Side chain replacements in a nanobody designed against RelE

The target is the bacterial addiction module toxin RelE: MTWSVTLAWKVELTDTAKKQLAKLDKTQAQRITKYLRRVMMLEDPRDAGKALTGNFRTYWRYRVGDYRVICELRDDELVIVAVMIGHRSEVYE

The starting binder is a nanobody: QVQLQESGGGLVQPGGSLRLSCAASGFTFRWYTMNWVRQAPGEGREWVSSISSNGDRIYYADSVKGRFTIARDNVKNTLYLLMDSLKSDDTAVYYCARGVGIRRGRVSGKLSWGQGTQVTVSS

The site includes an acidic stretch of the target, Asp75 to Glu77, along with basic Arg46 and Arg57 and nonpolar Trp3, Leu7, Trp9, Trp60 and Leu78. Numbering runs sequentially along each chain, with no antibody scheme. All structures and binding outcomes here are computed, not measured. Each round alters the parent, meaning the best design so far.

Is R57V/G105M worth pursuing? In CDR2, binder Arg57 forms salt bridges with target Glu72 and Asp76, while Gly105 in CDR3 has no steady contact. No, predicted binding is far worse, and the variant has no reliable pose. Losing the salt bridges may be responsible, though the two replacements are not tested separately.

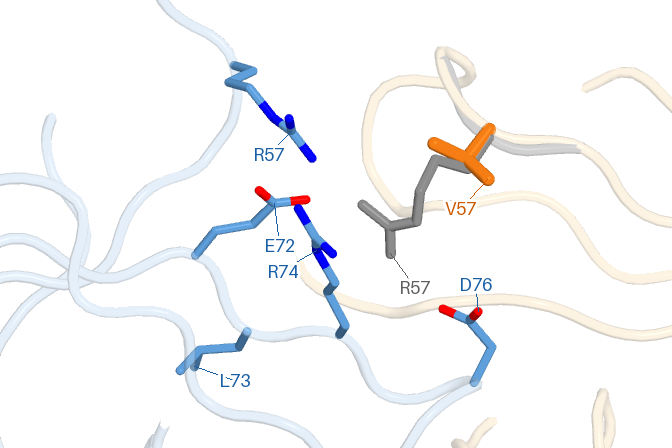
R57V is overlaid on the parent's pose near target Glu72, Arg74 and Asp76, with the old side chain gray, the new one orange and target residues blue. Only one of the repeated predictions is pictured each time, with dashes for its possible hydrogen bonds; the text goes by what most predictions agree on, which may be fewer bonds.

Could G101R boost affinity? Gly101 in CDR3 makes a backbone-to-backbone hydrogen bond with target Asp75. No, modelled binding drops sharply, leaving the pose uncertain. Such a close approach may leave room only for glycine.

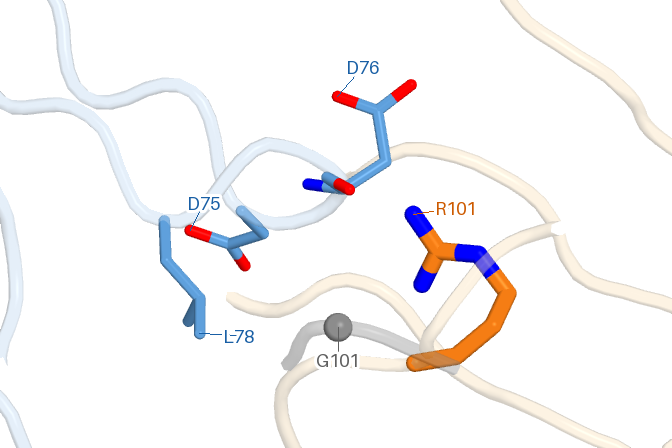
G101R is shown with target Asp75, Asp76 and Leu78.

True or false: R30Q/I102M weakens the binder? Arg30 in CDR1 grazes target Thr58, and Ile102 in CDR3 has no steady partner. False, predicted binding hardly shifts, and the parent stays. Gln30 makes no lasting contact, while Met102 rests against target Trp3 and adds a backbone hydrogen bond to it, with no evident net benefit.

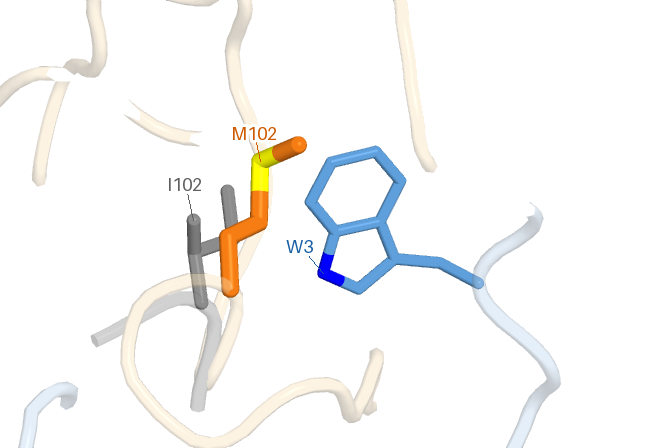
I102M is shown beside target Trp3.

Does W31K/Y32D merit pursuing? In CDR1, Trp31 lies against target Ala51 and Trp60 and hydrogen bonds through its backbone to Arg46. Neighboring Tyr32 touches that arginine and hydrogen bonds to target Asp44. No, computed binding is far weaker, with no dependable pose. Charged side chains probably cannot replace the aromatic packing.

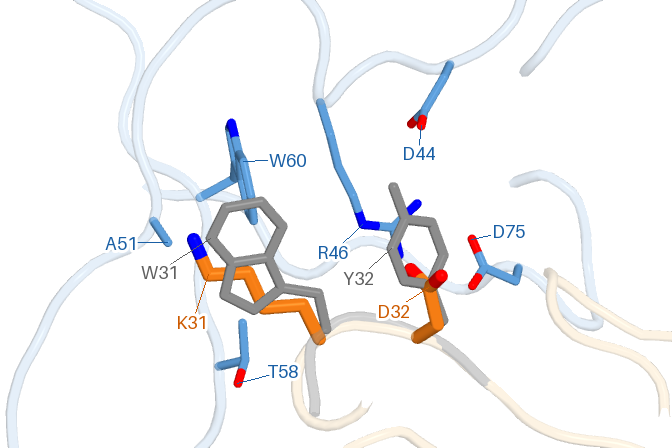
W31K/Y32D is overlaid on the parent's pose near target Asp44, Arg46, Ala51 and Trp60.

Might I102N raise affinity, given that binder Ile102 has no steady contact? No, binding is expected to stay about level, and the parent is kept. Asn102 only brushes target Asp76, which suggests that this side chain contributes little here.

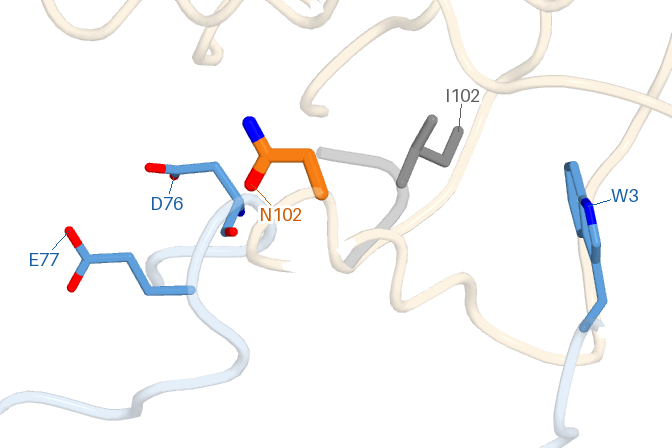
I102N is shown with target Trp3, Asp76 and Glu77.

Is it true that D56Q weakens binding? Asp56 in CDR2 forms a salt bridge with target Arg57. It is: the predicted loss is large, and the pose becomes unreliable. Neutral glutamine cannot form that bridge, so the charge may matter.

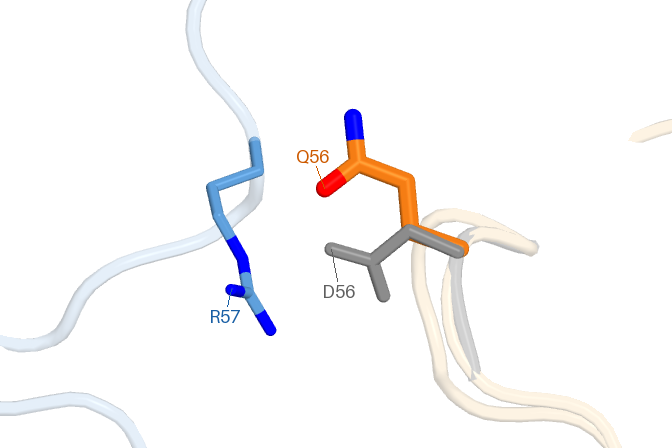
D56Q is overlaid on the parent's pose beside target Arg57.

Is W31N/V107N worth keeping? Binder Trp31 covers target Ala51 and Trp60, while Val107 in CDR3 skims target residues Trp3 to Thr6. No, modelled binding is far worse, with no clear pose. Losing the large ring is a plausible cause, though Asn107 may contribute.

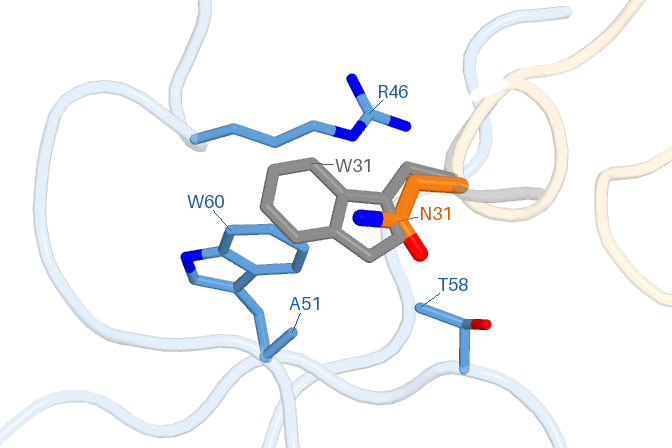
W31N is overlaid on the parent's pose near target Arg46, Ala51 and Trp60.

Could W31Y/R106P strengthen binding? It changes the same tryptophan along with Arg106 in CDR3, which lightly touches target Thr6 and Leu78. No, predicted binding falls, and the pose is uncertain. Tyrosine may cover the patch less well, or proline may constrain the loop.

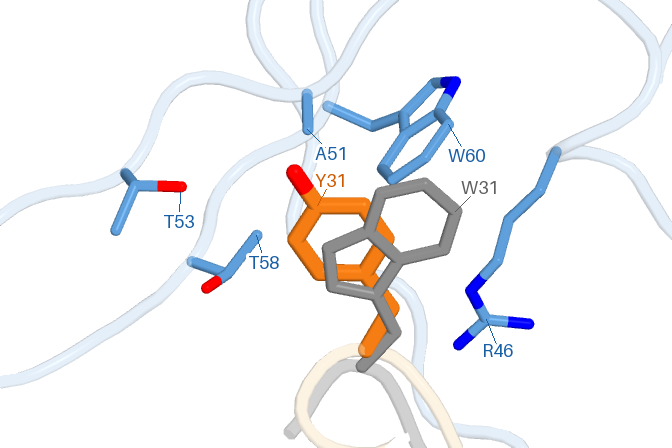
W31Y is shown with target Arg46, Ala51, Thr53 and Trp60.

True or false: W31Y/D56W makes a weaker binder? The parent's Trp31 meets target Ala51 and Trp60, and its Asp56 pairs with target Arg57. True, it is computed to be far weaker and cannot be placed with confidence. Either replacement could be responsible, since both positions figure in earlier losses.

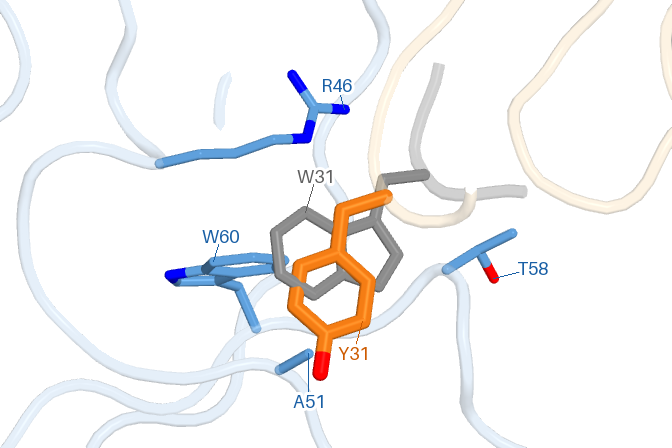
W31Y is shown with target Arg46, Ala51, Thr58 and Trp60.

Is N54Y/R106G worth pursuing? Asn54 in CDR2 leans on target Arg57, and binder Arg106 grazes target Thr6 and Leu78. Yes, predicted binding improves, and this becomes the parent. Tyr54 lies against target Arg57 and Thr58, hydrogen bonding to the threonine's backbone and side chain, while Gly106 skims target Trp3, Val5 and Leu7. The ring's reach, a freer CDR3 or both may account for the gain.

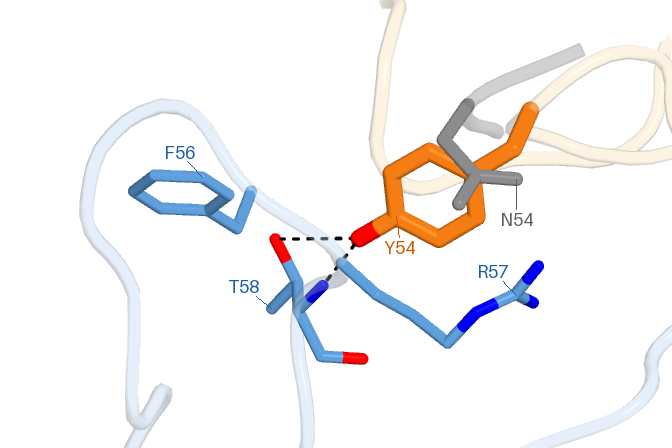
N54Y is shown with target Phe56, Arg57 and Thr58.

Could G109E boost affinity? Gly109 in CDR3 only just reaches target Glu43. No, modelled binding declines. Glu109 gains a backbone hydrogen bond to Glu43 but brings two negative charges together, and binder Val107 loses its backbone bonds to target Val5 and Leu7. Repulsion or the loss of glycine's flexibility may disturb the loop.

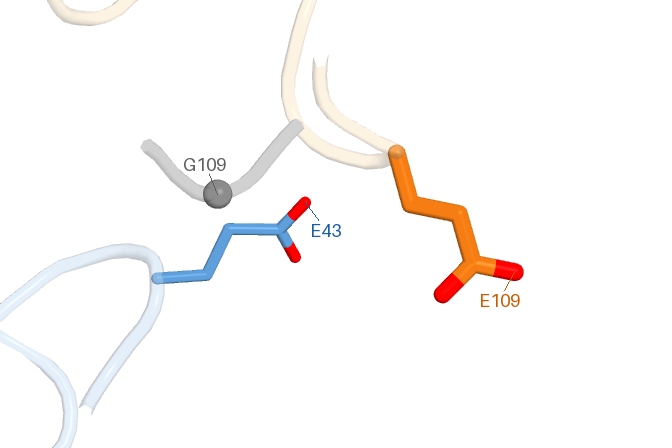
G109E is shown beside target Glu43, with the parent overlaid on the new pose.

Is it true that Y32E weakens the binder? Its Tyr32 hydrogen bonds to target Asp44 and rests on Arg46. Yes, binding is predicted to be far weaker, with no trustworthy pose. As with Y32D, a ring gives way to an acid that Asp44 may repel.

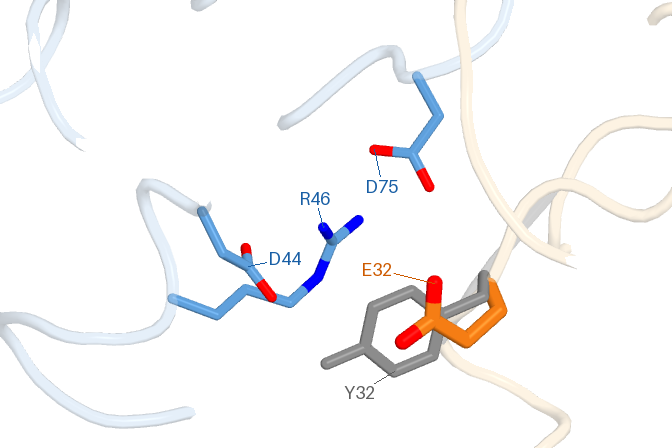
Y32E is overlaid on the parent's pose near target Asp44, Arg46 and Asp75.

Does R57Q/G109K deserve keeping? Binder Arg57 pairs with target Glu72 and Asp76, despite nearby target arginines, and binder Gly109 brushes target Glu43. No, computed binding is worse. Lys109 contacts Glu43 and makes a backbone hydrogen bond to it, but Gln57 has no steady partner, and binder Tyr59 loses its hydrogen bond to Asp76. The missing salt bridges are again a likely cause, though replacing Gly109 may also cost something.

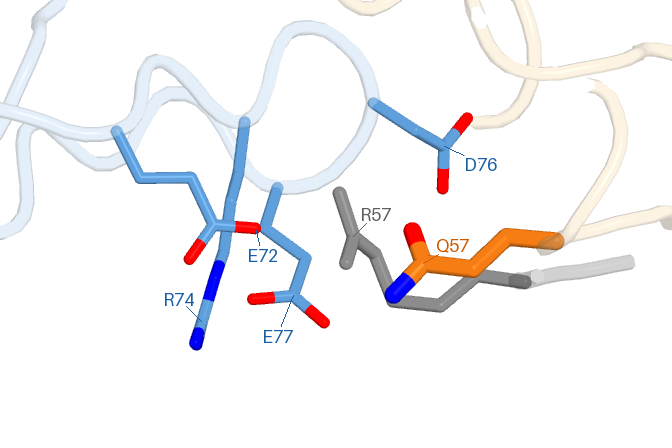
R57Q is shown with target Glu72, Arg74, Asp76 and Glu77.

Might V100W/L111V raise affinity? In CDR3, Val100 sits against target Trp9, Asp75 and Leu78, and Leu111 against target Trp3. Yes, predicted binding rises, and both replacements join the parent. Trp100 keeps valine's partners, reaches target Asp44 and hydrogen bonds to Asp75, while Val111 makes no steady contact. The larger ring probably fills the site better, although its effect is not isolated.

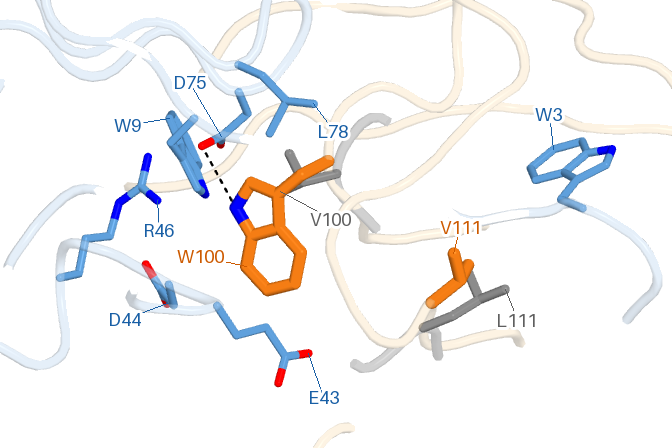
V100W/L111V is shown with target Trp3, Trp9, Asp44, Asp75 and Leu78.

True or false: W100K/I102Y weakens binding? Binder Trp100 spans target Trp9, Asp44, Asp75 and Leu78, and binder Ile102 now touches target Trp3. True, modelled binding is weaker. Lys100 gains a salt bridge with target Glu43 but lacks the Asp44 contact and the Asp75 hydrogen bond, while Tyr102 meets target Leu7 instead of Trp3. The new charge pair may not repay the lost ring, though tyrosine could share the blame.

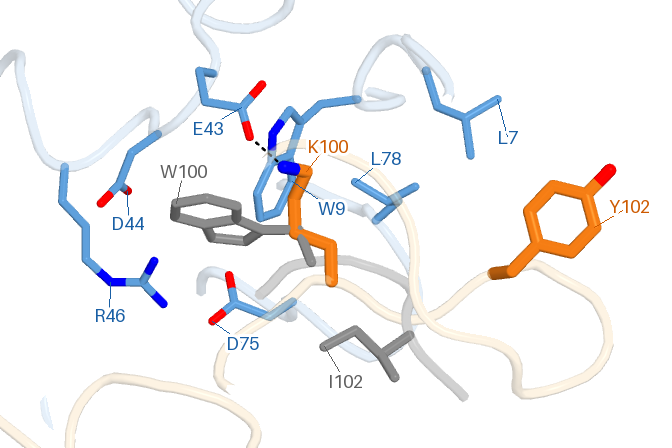
W100K/I102Y is shown with target Leu7, Trp9, Glu43 and Asp75.

Is R104I worth pursuing? Arg104 in CDR3 makes only glancing contact with target Leu7, Asp76 and Glu77. Yes, it is predicted to bind better and is carried forward. Ile104 settles against Leu7 and Glu77, suggesting that compact nonpolar packing serves better here than a loosely held charge, even beside acids.

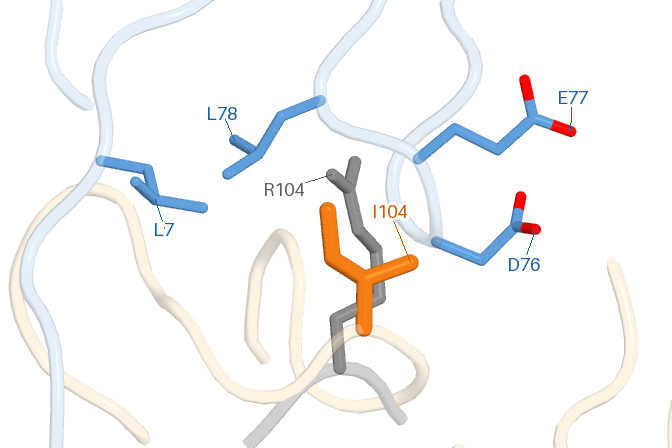
R104I is shown with target Leu7, Asp76, Glu77 and Leu78.

The best design overall carries N54Y/V100W/R104I/R106G/L111V and is predicted, with a confident interface, to bind far better than the start: QVQLQESGGGLVQPGGSLRLSCAASGFTFRWYTMNWVRQAPGEGREWVSSISSYGDRIYYADSVKGRFTIARDNVKNTLYLLMDSLKSDDTAVYYCARGWGIRIGGVSGKVSWGQGTQVTVSS

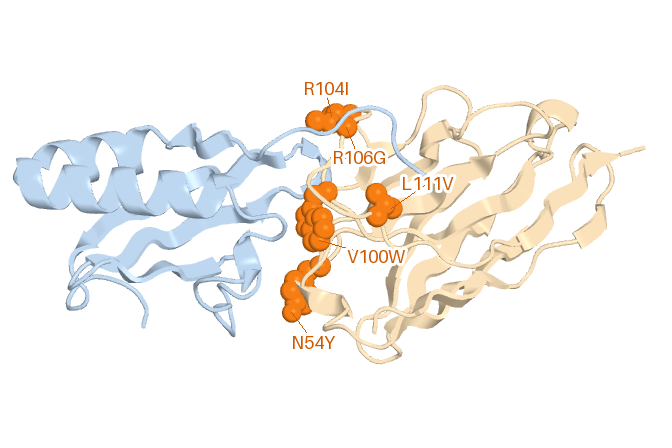
The final complex shows the target in pale blue and the binder in pale orange, with side chains that differ from the start as orange spheres.

What does this target want from a binder? The predictions favor aromatic side chains at four binder positions: Trp31 on target Ala51 and Trp60, Tyr32 on Asp44 and Arg46, Tyr54 on Arg57 and Thr58, and Trp100 among Trp9, Asp75 and Leu78. Binder Arg57 and Arg103 supply positive charge to target Asp76 and Glu77, while nonpolar Ile104 suits the spot beside target Leu7. The binder's backbone contributes too, with Gly101 bonding to target Asp75 and Val107 to target Val5 and Leu7.

The predictions also favor keeping binder Asp56, although its starting salt bridge is absent from the final model, whose contacts do not explain its value. They argue against shrinking Trp31, putting an acid at binder position 32 or 109, neutralizing binder Arg57, or crowding position 101 with a long side chain.